User: A lone lysine stands out in a binding site otherwise rich in acidic residues. It belongs to a HicB-like antitoxin domain protein from Pseudomonadota, which an antibody Fv is modelled against.

Target: MFYPIVIHQEGDSAYGVTVPDLPGCFSAGDSLNKALINAKKAIKLHIESLLEDGESIPEGCELSRYTDDPKYSDGLWHIVEV

Starting Fv: VH: QVQLQQSDAELVKPGASVKISCKASGYTFTDDVMHWAKQKPEQGLEWIGYINPSNGKIKYNEKFKGKATLTADKSSSTAYMQLNSLTSEDSAVYFCKRGLFGHWGQGTTLTVSS VL: DIQMTQSPASLSVSVGETVTITCRASENIKERLAWYQQKQGKSPQLLVYAADIRADGVPSRFSGSGSGTQYSLKINSLQSEDFGSYYCQHLGRSNPTFGGGTRLEIK

Predicted starting complex, target first:
């Protein structure tokens, strides 16, 4: 399964990660590479929690859905496979 | 900004019922489950259960089945927890919490006193 | 049900010291663990989730580690604002149990 993620940083803060298709799934890291690694782990755990509850797992949307959304205009996009 | 605003403190008598509210803002209410937890000063935190506002699915900690009833009102973005047949053991601070990693409400203190 | 055994129950330390708090799970929880900080009279605040992922905005002096059944929260160079209570939580949906808590007090 693939999910677009958006990585952002304000000033000197750690890198934050938002997963638009998985509301409530967040990640962060002290470096860009660590934020990517942590995002994969956070997404896997979020999906496992949904499965445990018998919930449907949202599919990742195409990146183009989000790239022009002003909500995410200051972020760097990646696609994460889990 | 995500905020969970809980109802005010309650002082009630044994045997009564109380309904605690948790109003969500700063996110789409139906996008995540709402958890509830109980905290007594000397016993730490206990998970009560969750409700999924999108489909009404509920799970309870077995200890709280029959004690707690969870509901959600999509139109007001508000989750509710009703506590029945109150005793002094129910005196605690009760929290709502968004999802697995999410924000906590400010807590609602319940005092059950004769 | 998965039990979370948290230790120590309380700790008296000075500013600038390094503190380690541990949680032991009764079975392998696959790093599905969060750490919270709670100041007196306030709600818990997320510090770490997935065992070692620091939440956004949390100072780098906080770090989580562990796997399997053994997990730790480390606070390097303790600051005056770090005093309070700390809880671990297993992030299982069917039984997301909490540890008993650690009260961190100024010496």
């Amino acid at each position: 399964m693939f999910y677009p993620i958006v990585i952002h940083q304000e000033g000197d803060s750690a890198y934050g990660v938002t997963v638009p298709d998985l509301p409530g799934c967040f990640s962060a890291g002290d470096s860009l590479n660590k934020a990517l690694i942590n995002a994969k782990k956070a997404i896997k755990l979020h999906i496992e929690s949904l499965l445990e509850d018998g919930e449907s797992i949202p599919e990742g949307c195409e990146l183009s859905r989000y790239t022009d959304d002003p909500k995410y205009s200051d972020g760097l996009w990646h696609i994460v496979e889990v | 900004q995500v905020q969970l605003q809980q109802s005010d403190a309650e002082l009630v008598k044994p045997g009564a019922s109380v309904k605690i509210s948790c109003k969500a803002s700063g996110y789409t209410f139906t996008d995540d489950v709402m958890h509830w937890a109980k905290q007594k000063p000397e016993q730490g935190l206990e998970w009560i259960g969750y409700i999924n506002p999108s489909n009404g699915k509920i799970k309870y900690n077995e200890k709280f089945k029959g004690k707690a009833t969870l509901t959600a009102d999509k139109s007001s973005s508000t989750a509710y927890m009703q506590l029945n047949s109150l005793t002094s053991e129910d005196s605690a601070v009760y929290f709502c919490k968004r999802g697995l990693f999410g924000h906590w409400g400010q807590g609602t203190t319940l005092t059950v006193s004769s | 049900d998965i039990q979370m055994t948290q230790s120590p129950a309380s700790l008296s330390v000075s500013v600038g010291e390094t503190v380690t708090i541990t949680c032991r799970a009764s079975e392998n929880i696959k790093e599905r663990l969060a750490w919270y900080q709670q100041k007196q009279g306030k709600s818990p605040q997320l510090l770490v989730y997935a065992a070692d992922i620091r939440a956004d905005g949390v100072p780098s002096r906080f770090s989580g580690s562990g796997s399997g059944t053994q997990y730790s929260l480390k606070i390097n160079s303790l600051q005056s604002e770090d005093f309070g209570s700390y809880y671990c939580q297993h992030l299982g949906r069917s039984n997301p149990t909490f540890g008993g808590g650690t009260r961190l007090e100024i010496k």

How should I read the mutations?

Advisor: Structures and outcomes alike are computed, not measured, with each binding change reflecting how a structure prediction model rates the variant's interface. Every step is compared with the incumbent, the best design so far. H: and L: mark the antibody's heavy and light chains, each numbered sequentially, and unprefixed residues are the target's.

User: What does H:Tyr50Gln/L:Gly92Ala do? The tyrosine lies against Asp53 and hydrogen-bonds to it, while the glycine grazes Glu52.

Advisor: The modelled interaction gets weaker. Neither new residue holds a contact, and L:Arg93 lets go of Glu52. Losing the ring or stiffening the glycine's loop could each be responsible.

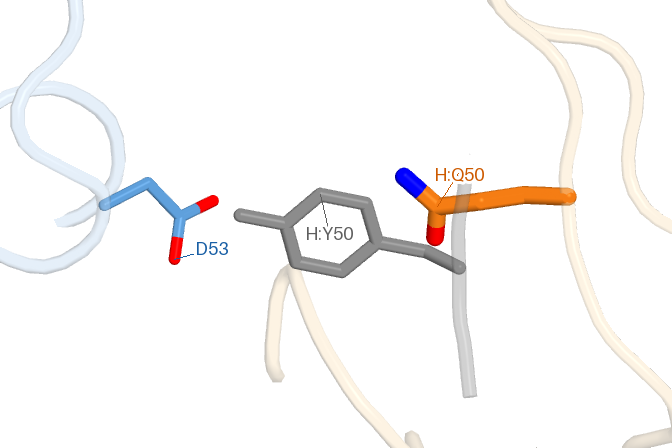
H:Tyr50Gln beside Asp53, with the old side chain gray, the new one orange and target residues blue. In every panel, a dashed line is a polar contact in that particular model; the text goes by what most predictions agree on, which may be fewer bonds.

User: And L:Leu91Tyr? This CDR-L3 leucine has no steady target contact.

Advisor: It is predicted to be severely damaging, and the Fv can no longer be placed reliably. The ring may be too bulky here.

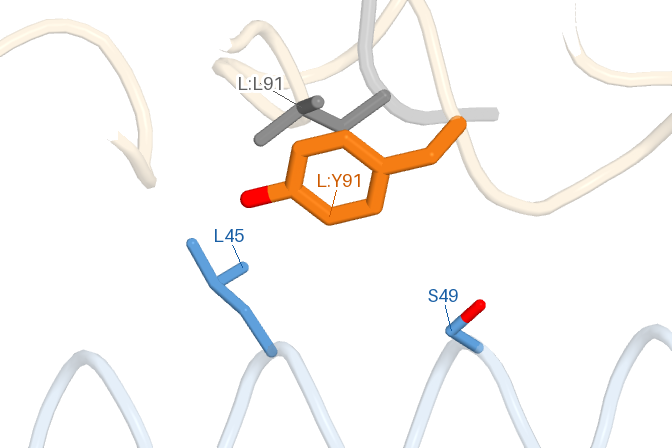
L:Leu91Tyr with Leu45 and Ser49.

User: What about L:Asp52Trp/L:Arg93Pro? The aspartate pairs with Lys41, and the arginine contacts Glu52 and forms a salt bridge with Asp53.

Advisor: This is a far poorer predicted binder, with no trustworthy binding arrangement. Both mutations remove a charge pairing, and proline may also distort the loop, so the blame can't be divided.

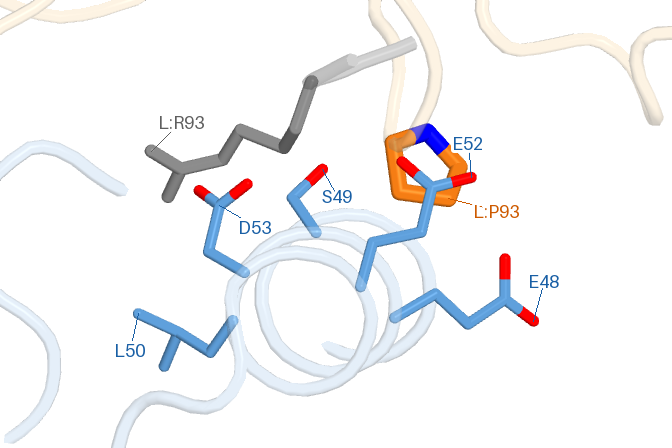
L:Arg93Pro, overlaid on the earlier design's pose, with Glu52 and Asp53.

User: How does L:Tyr49Phe fare? This framework tyrosine hydrogen-bonds to the backbone of Phe26 and Ser27.

Advisor: It is predicted to improve binding and becomes the incumbent. The phenylalanine rests against Ser27. Perhaps the ring settles better on this strand without a hydroxyl to accommodate.

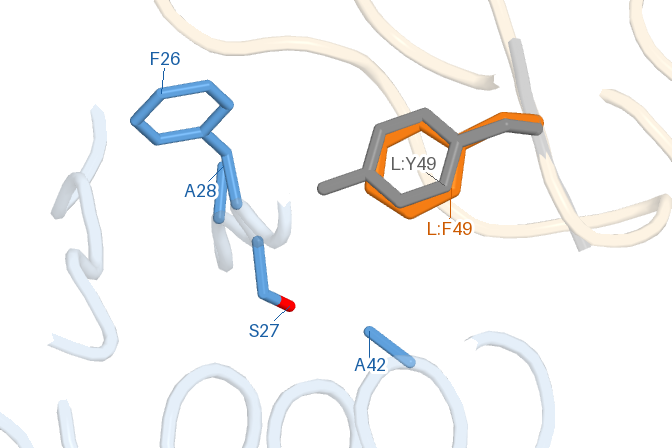
L:Tyr49Phe with Phe26 and Ser27.

User: And H:Asp32Asn, where the aspartate only brushes Pro23 and Gly24?

Advisor: Predicted binding is impaired. Asparagine brushes the same residues, and H:Phe101 and L:Leu46 even gain contact with Phe26, so the contacts don't explain the loss.

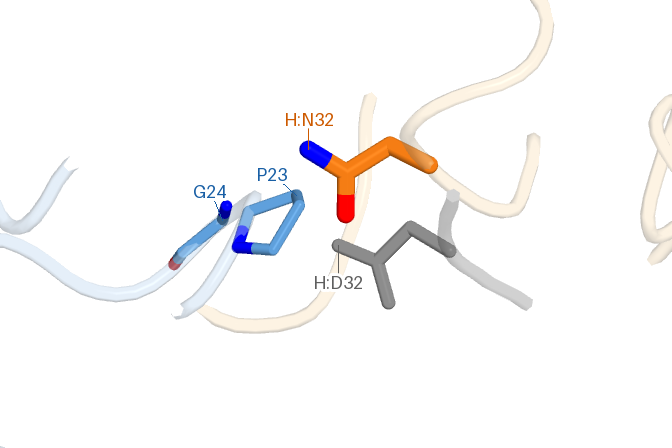
H:Asp32Asn near Pro23 and Gly24.

User: What happens with H:Leu100Phe/L:Ala55Pro? The leucine skims Leu45 and Ser49, and the alanine skims Ala28.

Advisor: The pair is predicted to be tolerated, without gain, so the incumbent stays. Both replacements touch the same residues just as lightly.

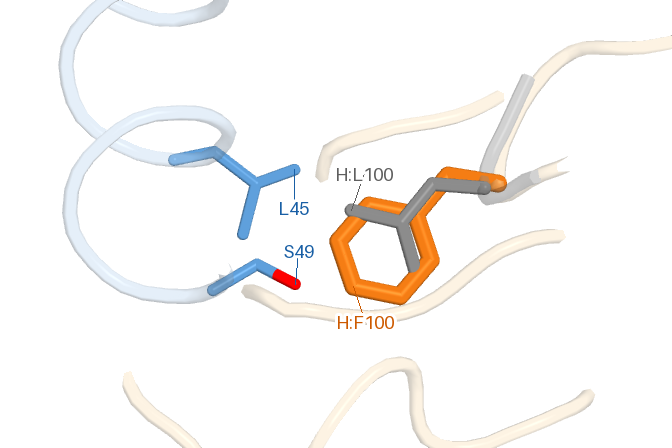
H:Leu100Phe near Leu45 and Ser49.

User: Consider H:Asn55Tyr/L:Asp56Gln. The asparagine hydrogen-bonds to Glu55, and the aspartate sits loosely by His8, Ala14, Gly16 and Ala28.

Advisor: The modelled interaction gets stronger, and both mutations are carried forward. The tyrosine has no steady contact, while the glutamine reaches Tyr15. A longer, neutral side chain may suit that edge, though neither mutation is tested alone.

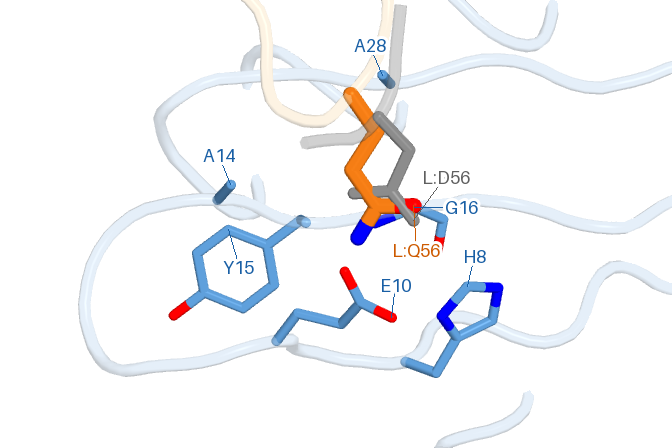
L:Asp56Gln with Ala14, Tyr15 and their neighbours.

User: What of L:Ala50Ser? The alanine nestles against Lys41 and hydrogen-bonds to it through its backbone.

Advisor: The result is a poorer predicted binder. Serine keeps those contacts, but L:Gln56 loses Tyr15. A polar group may be unwelcome beside the lysine's hydrocarbon stem.

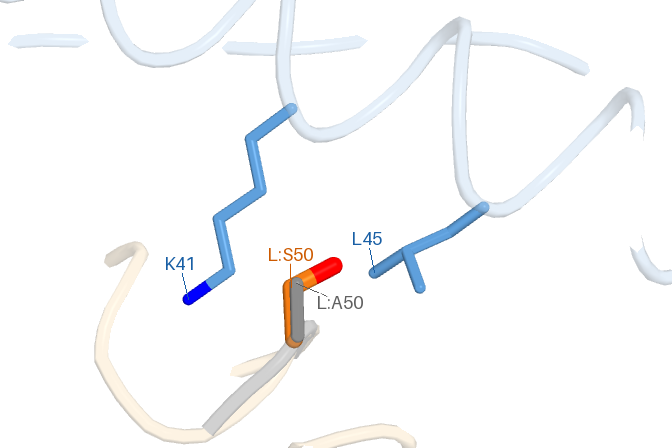
L:Ala50Ser with Lys41 and Leu45.

User: And H:Phe101Tyr? In the incumbent, this CDR-H3 ring lies against Phe26 and Leu45.

Advisor: That is predicted to be advantageous and joins the incumbent. Tyrosine stays against Phe26 and hydrogen-bonds to its backbone. H:Lys57 and H:Lys59 gain salt bridges with Asp53, and H:Leu100 meets Ser49. The hydroxyl probably anchors the loop to the strand's edge.

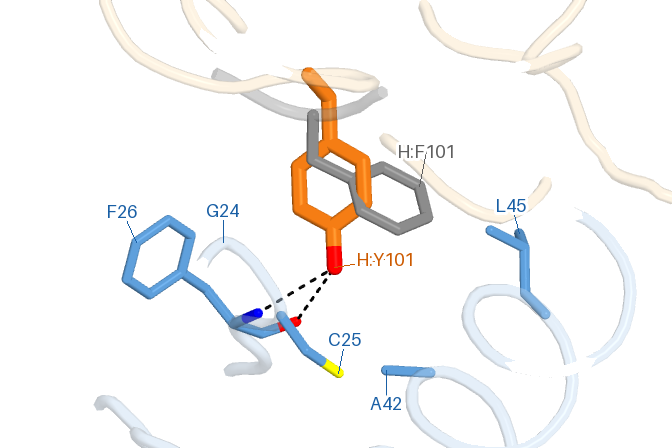
H:Phe101Tyr with Cys25, Phe26 and Leu45.

User: How about L:Arg32Tyr/L:Phe49Val? The arginine lies along Leu45, hydrogen-bonds to Ser49 and pairs with Glu52. The phenylalanine covers Phe26 and Ser27.

Advisor: The modelled interaction gets much weaker. Tyrosine keeps Leu45 and hydrogen-bonds to Glu48, but valine merely grazes Leu45. Contacts shift elsewhere too, with L:Leu91 losing Leu45 and Ser49. The new contacts apparently can't replace the lost salt bridge and aromatic cover.

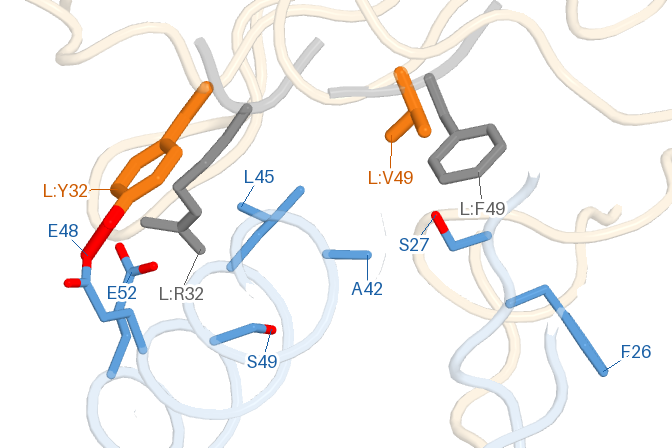
L:Arg32Tyr/L:Phe49Val with Phe26, Ser27, Leu45, Glu48 and Glu52.

User: What does L:Gly92Arg/L:Arg93Leu do? The glycine now has no steady contact, while the arginine lies across Ser49, Leu50 and Asp53, pairing with the aspartate.

Advisor: This gives a better predicted binder and a new incumbent. L:Arg92 forms a salt bridge with Glu52, L:Leu93 covers the old arginine's patch, and L:Ser94 hydrogen-bonds to Asp53, though H:Lys59 loses its bridge. The pair seems to divide the work, with charge facing Glu52 and hydrocarbon facing Leu50.

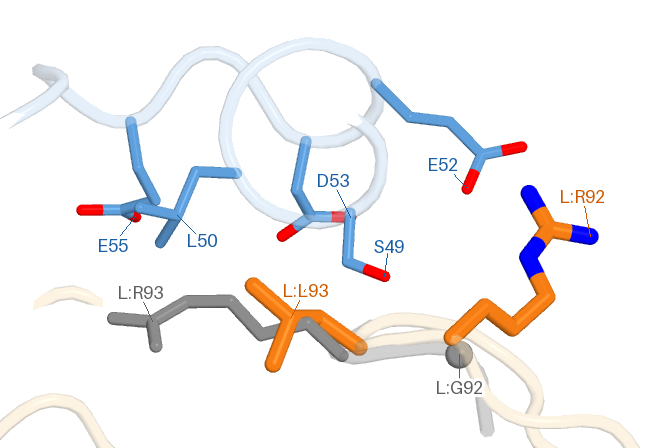
L:Gly92Arg/L:Arg93Leu with Ser49, Leu50, Glu52 and Asp53.

User: And L:Leu91Ser, now that this leucine rests on Leu45?

Advisor: It is predicted to impair binding greatly. Serine leaves Leu45 and just brushes Glu52, while H:Tyr50 and H:Lys57 lose polar contacts with Asp53. Since tyrosine also fares badly, the position probably needs a medium-sized hydrophobic side chain.

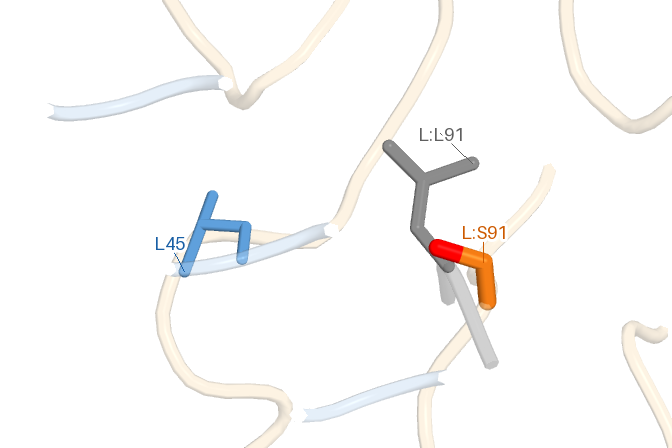
L:Leu91Ser beside Leu45.

User: What about H:Leu100Ser/L:Ala50Asn? The leucine contacts Ser49, and the alanine still sits against Lys41.

Advisor: Together they are predicted to be damaging. Serine holds no contact. Asparagine keeps the backbone hydrogen bond but leans on Leu45, and L:Ile53 loses Lys41. Either could matter, as both trade a nonpolar side chain for a polar one.

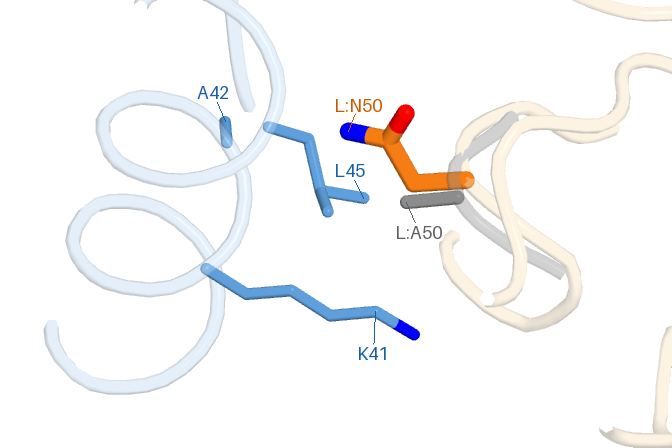
L:Ala50Asn with Lys41, Ala42 and Leu45.

User: How does L:Leu91Ile fare at the Leu45 contact?

Advisor: The modelled interaction is about unchanged, and the incumbent stands. Isoleucine keeps Leu45, while H:Leu100 gains His46 and H:Tyr101 loses its packing against Phe26. Similar size and hydrophobicity seem to suffice.

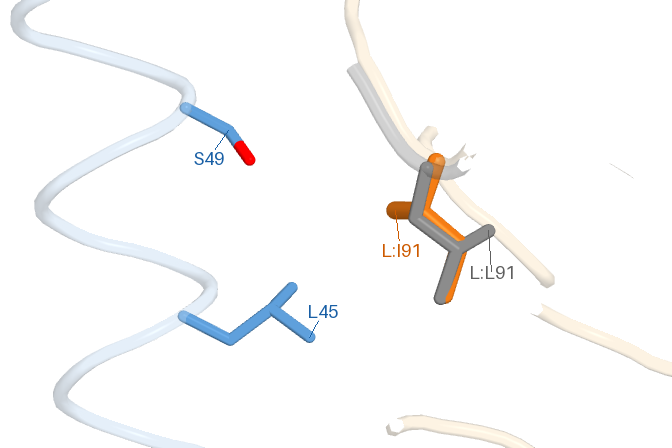
L:Leu91Ile with Leu45 and Ser49.

User: And H:Tyr101Pro/L:Leu93Ala? The tyrosine contacts Phe26 and hydrogen-bonds to its backbone, and the leucine spans Ser49, Leu50 and Asp53.

Advisor: Predicted binding weakens. Proline still touches Phe26 but lacks the hydrogen bond, alanine hardly reaches the helix, and the heavy chain's hold on Asp53 loosens. Both replacements are probably too short, though their effects aren't separated.

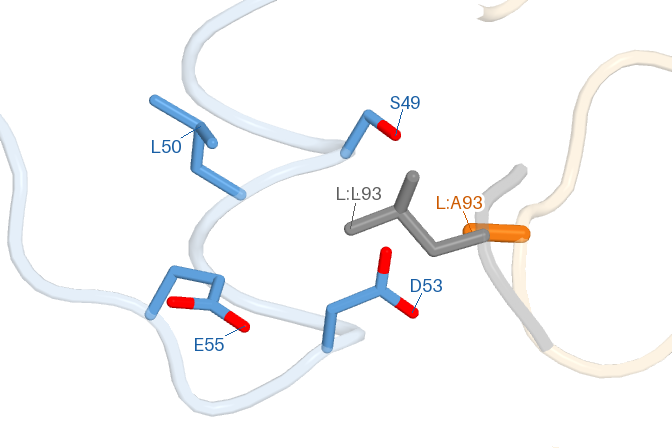
L:Leu93Ala with Ser49, Leu50 and Asp53.

User: What happens with L:Gln56Asp/L:Leu93Arg? The glutamine now hydrogen-bonds to the backbone of Ala14, and the leucine lies on that same helical patch.

Advisor: Restoring these starting residues makes a poorer predicted binder. Arginine regains its Asp53 salt bridge, but aspartate loses the hydrogen bond, L:Arg32 loses Ser49 and L:Leu91 loses Leu45. The restored charge pairing apparently doesn't cover those losses.

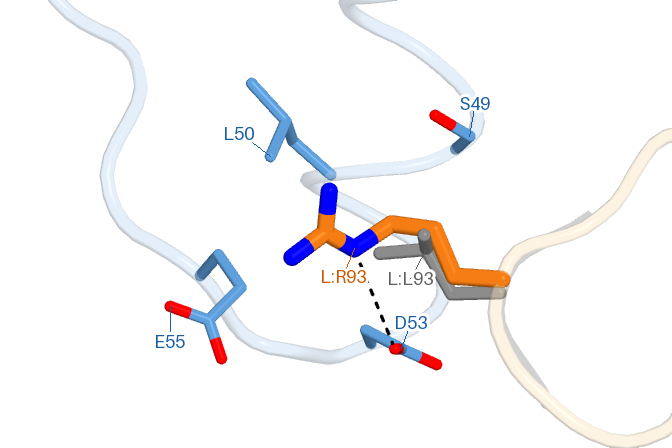
L:Leu93Arg with Ser49, Leu50 and Asp53.

User: And H:Tyr101Phe/L:Arg92Pro? The tyrosine holds Phe26 and its backbone, while the arginine pairs with Glu52.

Advisor: The modelled interaction gets far weaker. Phenylalanine keeps Phe26 without the hydrogen bond, proline only skims Ser49, and contacts with Leu45 and Asp53 are lost elsewhere. Removing polar anchors from both chains likely hurts, and proline may also reshape CDR-L3.

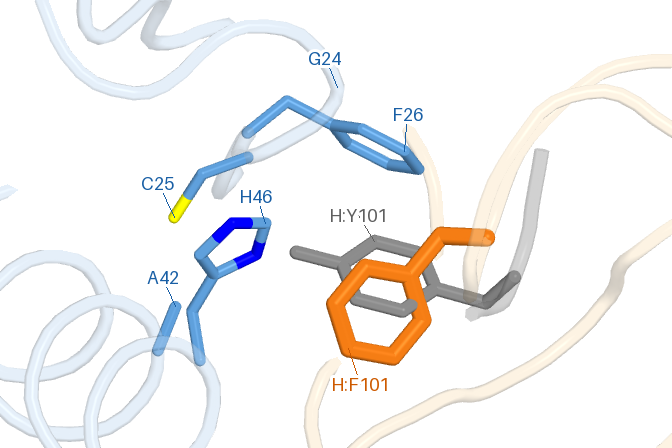
H:Tyr101Phe with Gly24, Cys25 and Phe26.

User: Which design comes out best overall?

Advisor: The one carrying H:Asn55Tyr/H:Phe101Tyr/L:Tyr49Phe/L:Asp56Gln/L:Gly92Arg/L:Arg93Leu. It is a far better predicted binder than the start, with a confidently modelled interface.

Final Fv: VH: QVQLQQSDAELVKPGASVKISCKASGYTFTDDVMHWAKQKPEQGLEWIGYINPSYGKIKYNEKFKGKATLTADKSSSTAYMQLNSLTSEDSAVYFCKRGLYGHWGQGTTLTVSS VL: DIQMTQSPASLSVSVGETVTITCRASENIKERLAWYQQKQGKSPQLLVFAADIRAQGVPSRFSGSGSGTQYSLKINSLQSEDFGSYYCQHLRLSNPTFGGGTRLEIK

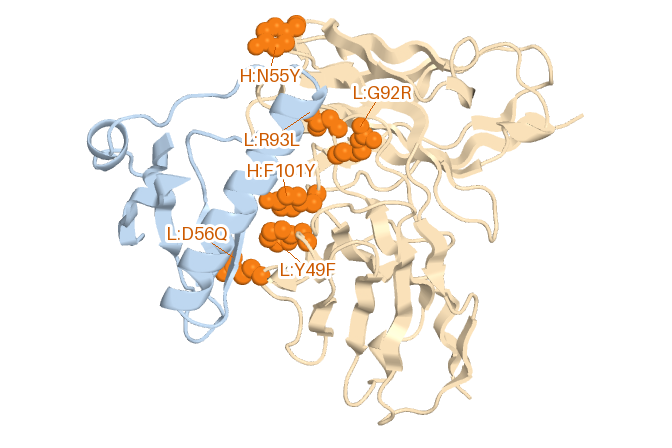
The final complex, with the target pale blue, the binder pale orange and side chains that differ from the start as orange spheres.

User: So what does this target want from a binder?

Advisor: The predictions favor aromatic rings at the Phe26 strand: L:Phe49 without a hydroxyl, and H:Tyr101 with one that can reach the backbone. On the helix they favor leucine or isoleucine at L:91 against Leu45, and a small nonpolar L:Ala50 beside Lys41.

Complementary charges surround these contacts. L:Glu31 and L:Asp52 meet Lys41, L:Arg32 and L:Arg92 meet Glu52, L:Arg54 meets Asp30, and H:Lys57 joins H:Tyr50 at Asp53. L:Leu93 over Leu50 and L:Gln56 by Ala14 also look favorable, though both are supported only by paired mutations.

The predictions argue against tyrosine or serine at L:91, polar replacements at L:50, and asparagine at H:32. More tentatively, they disfavor prolines at L:92, L:93 or H:101, and shrinking the rings at L:49 and H:50.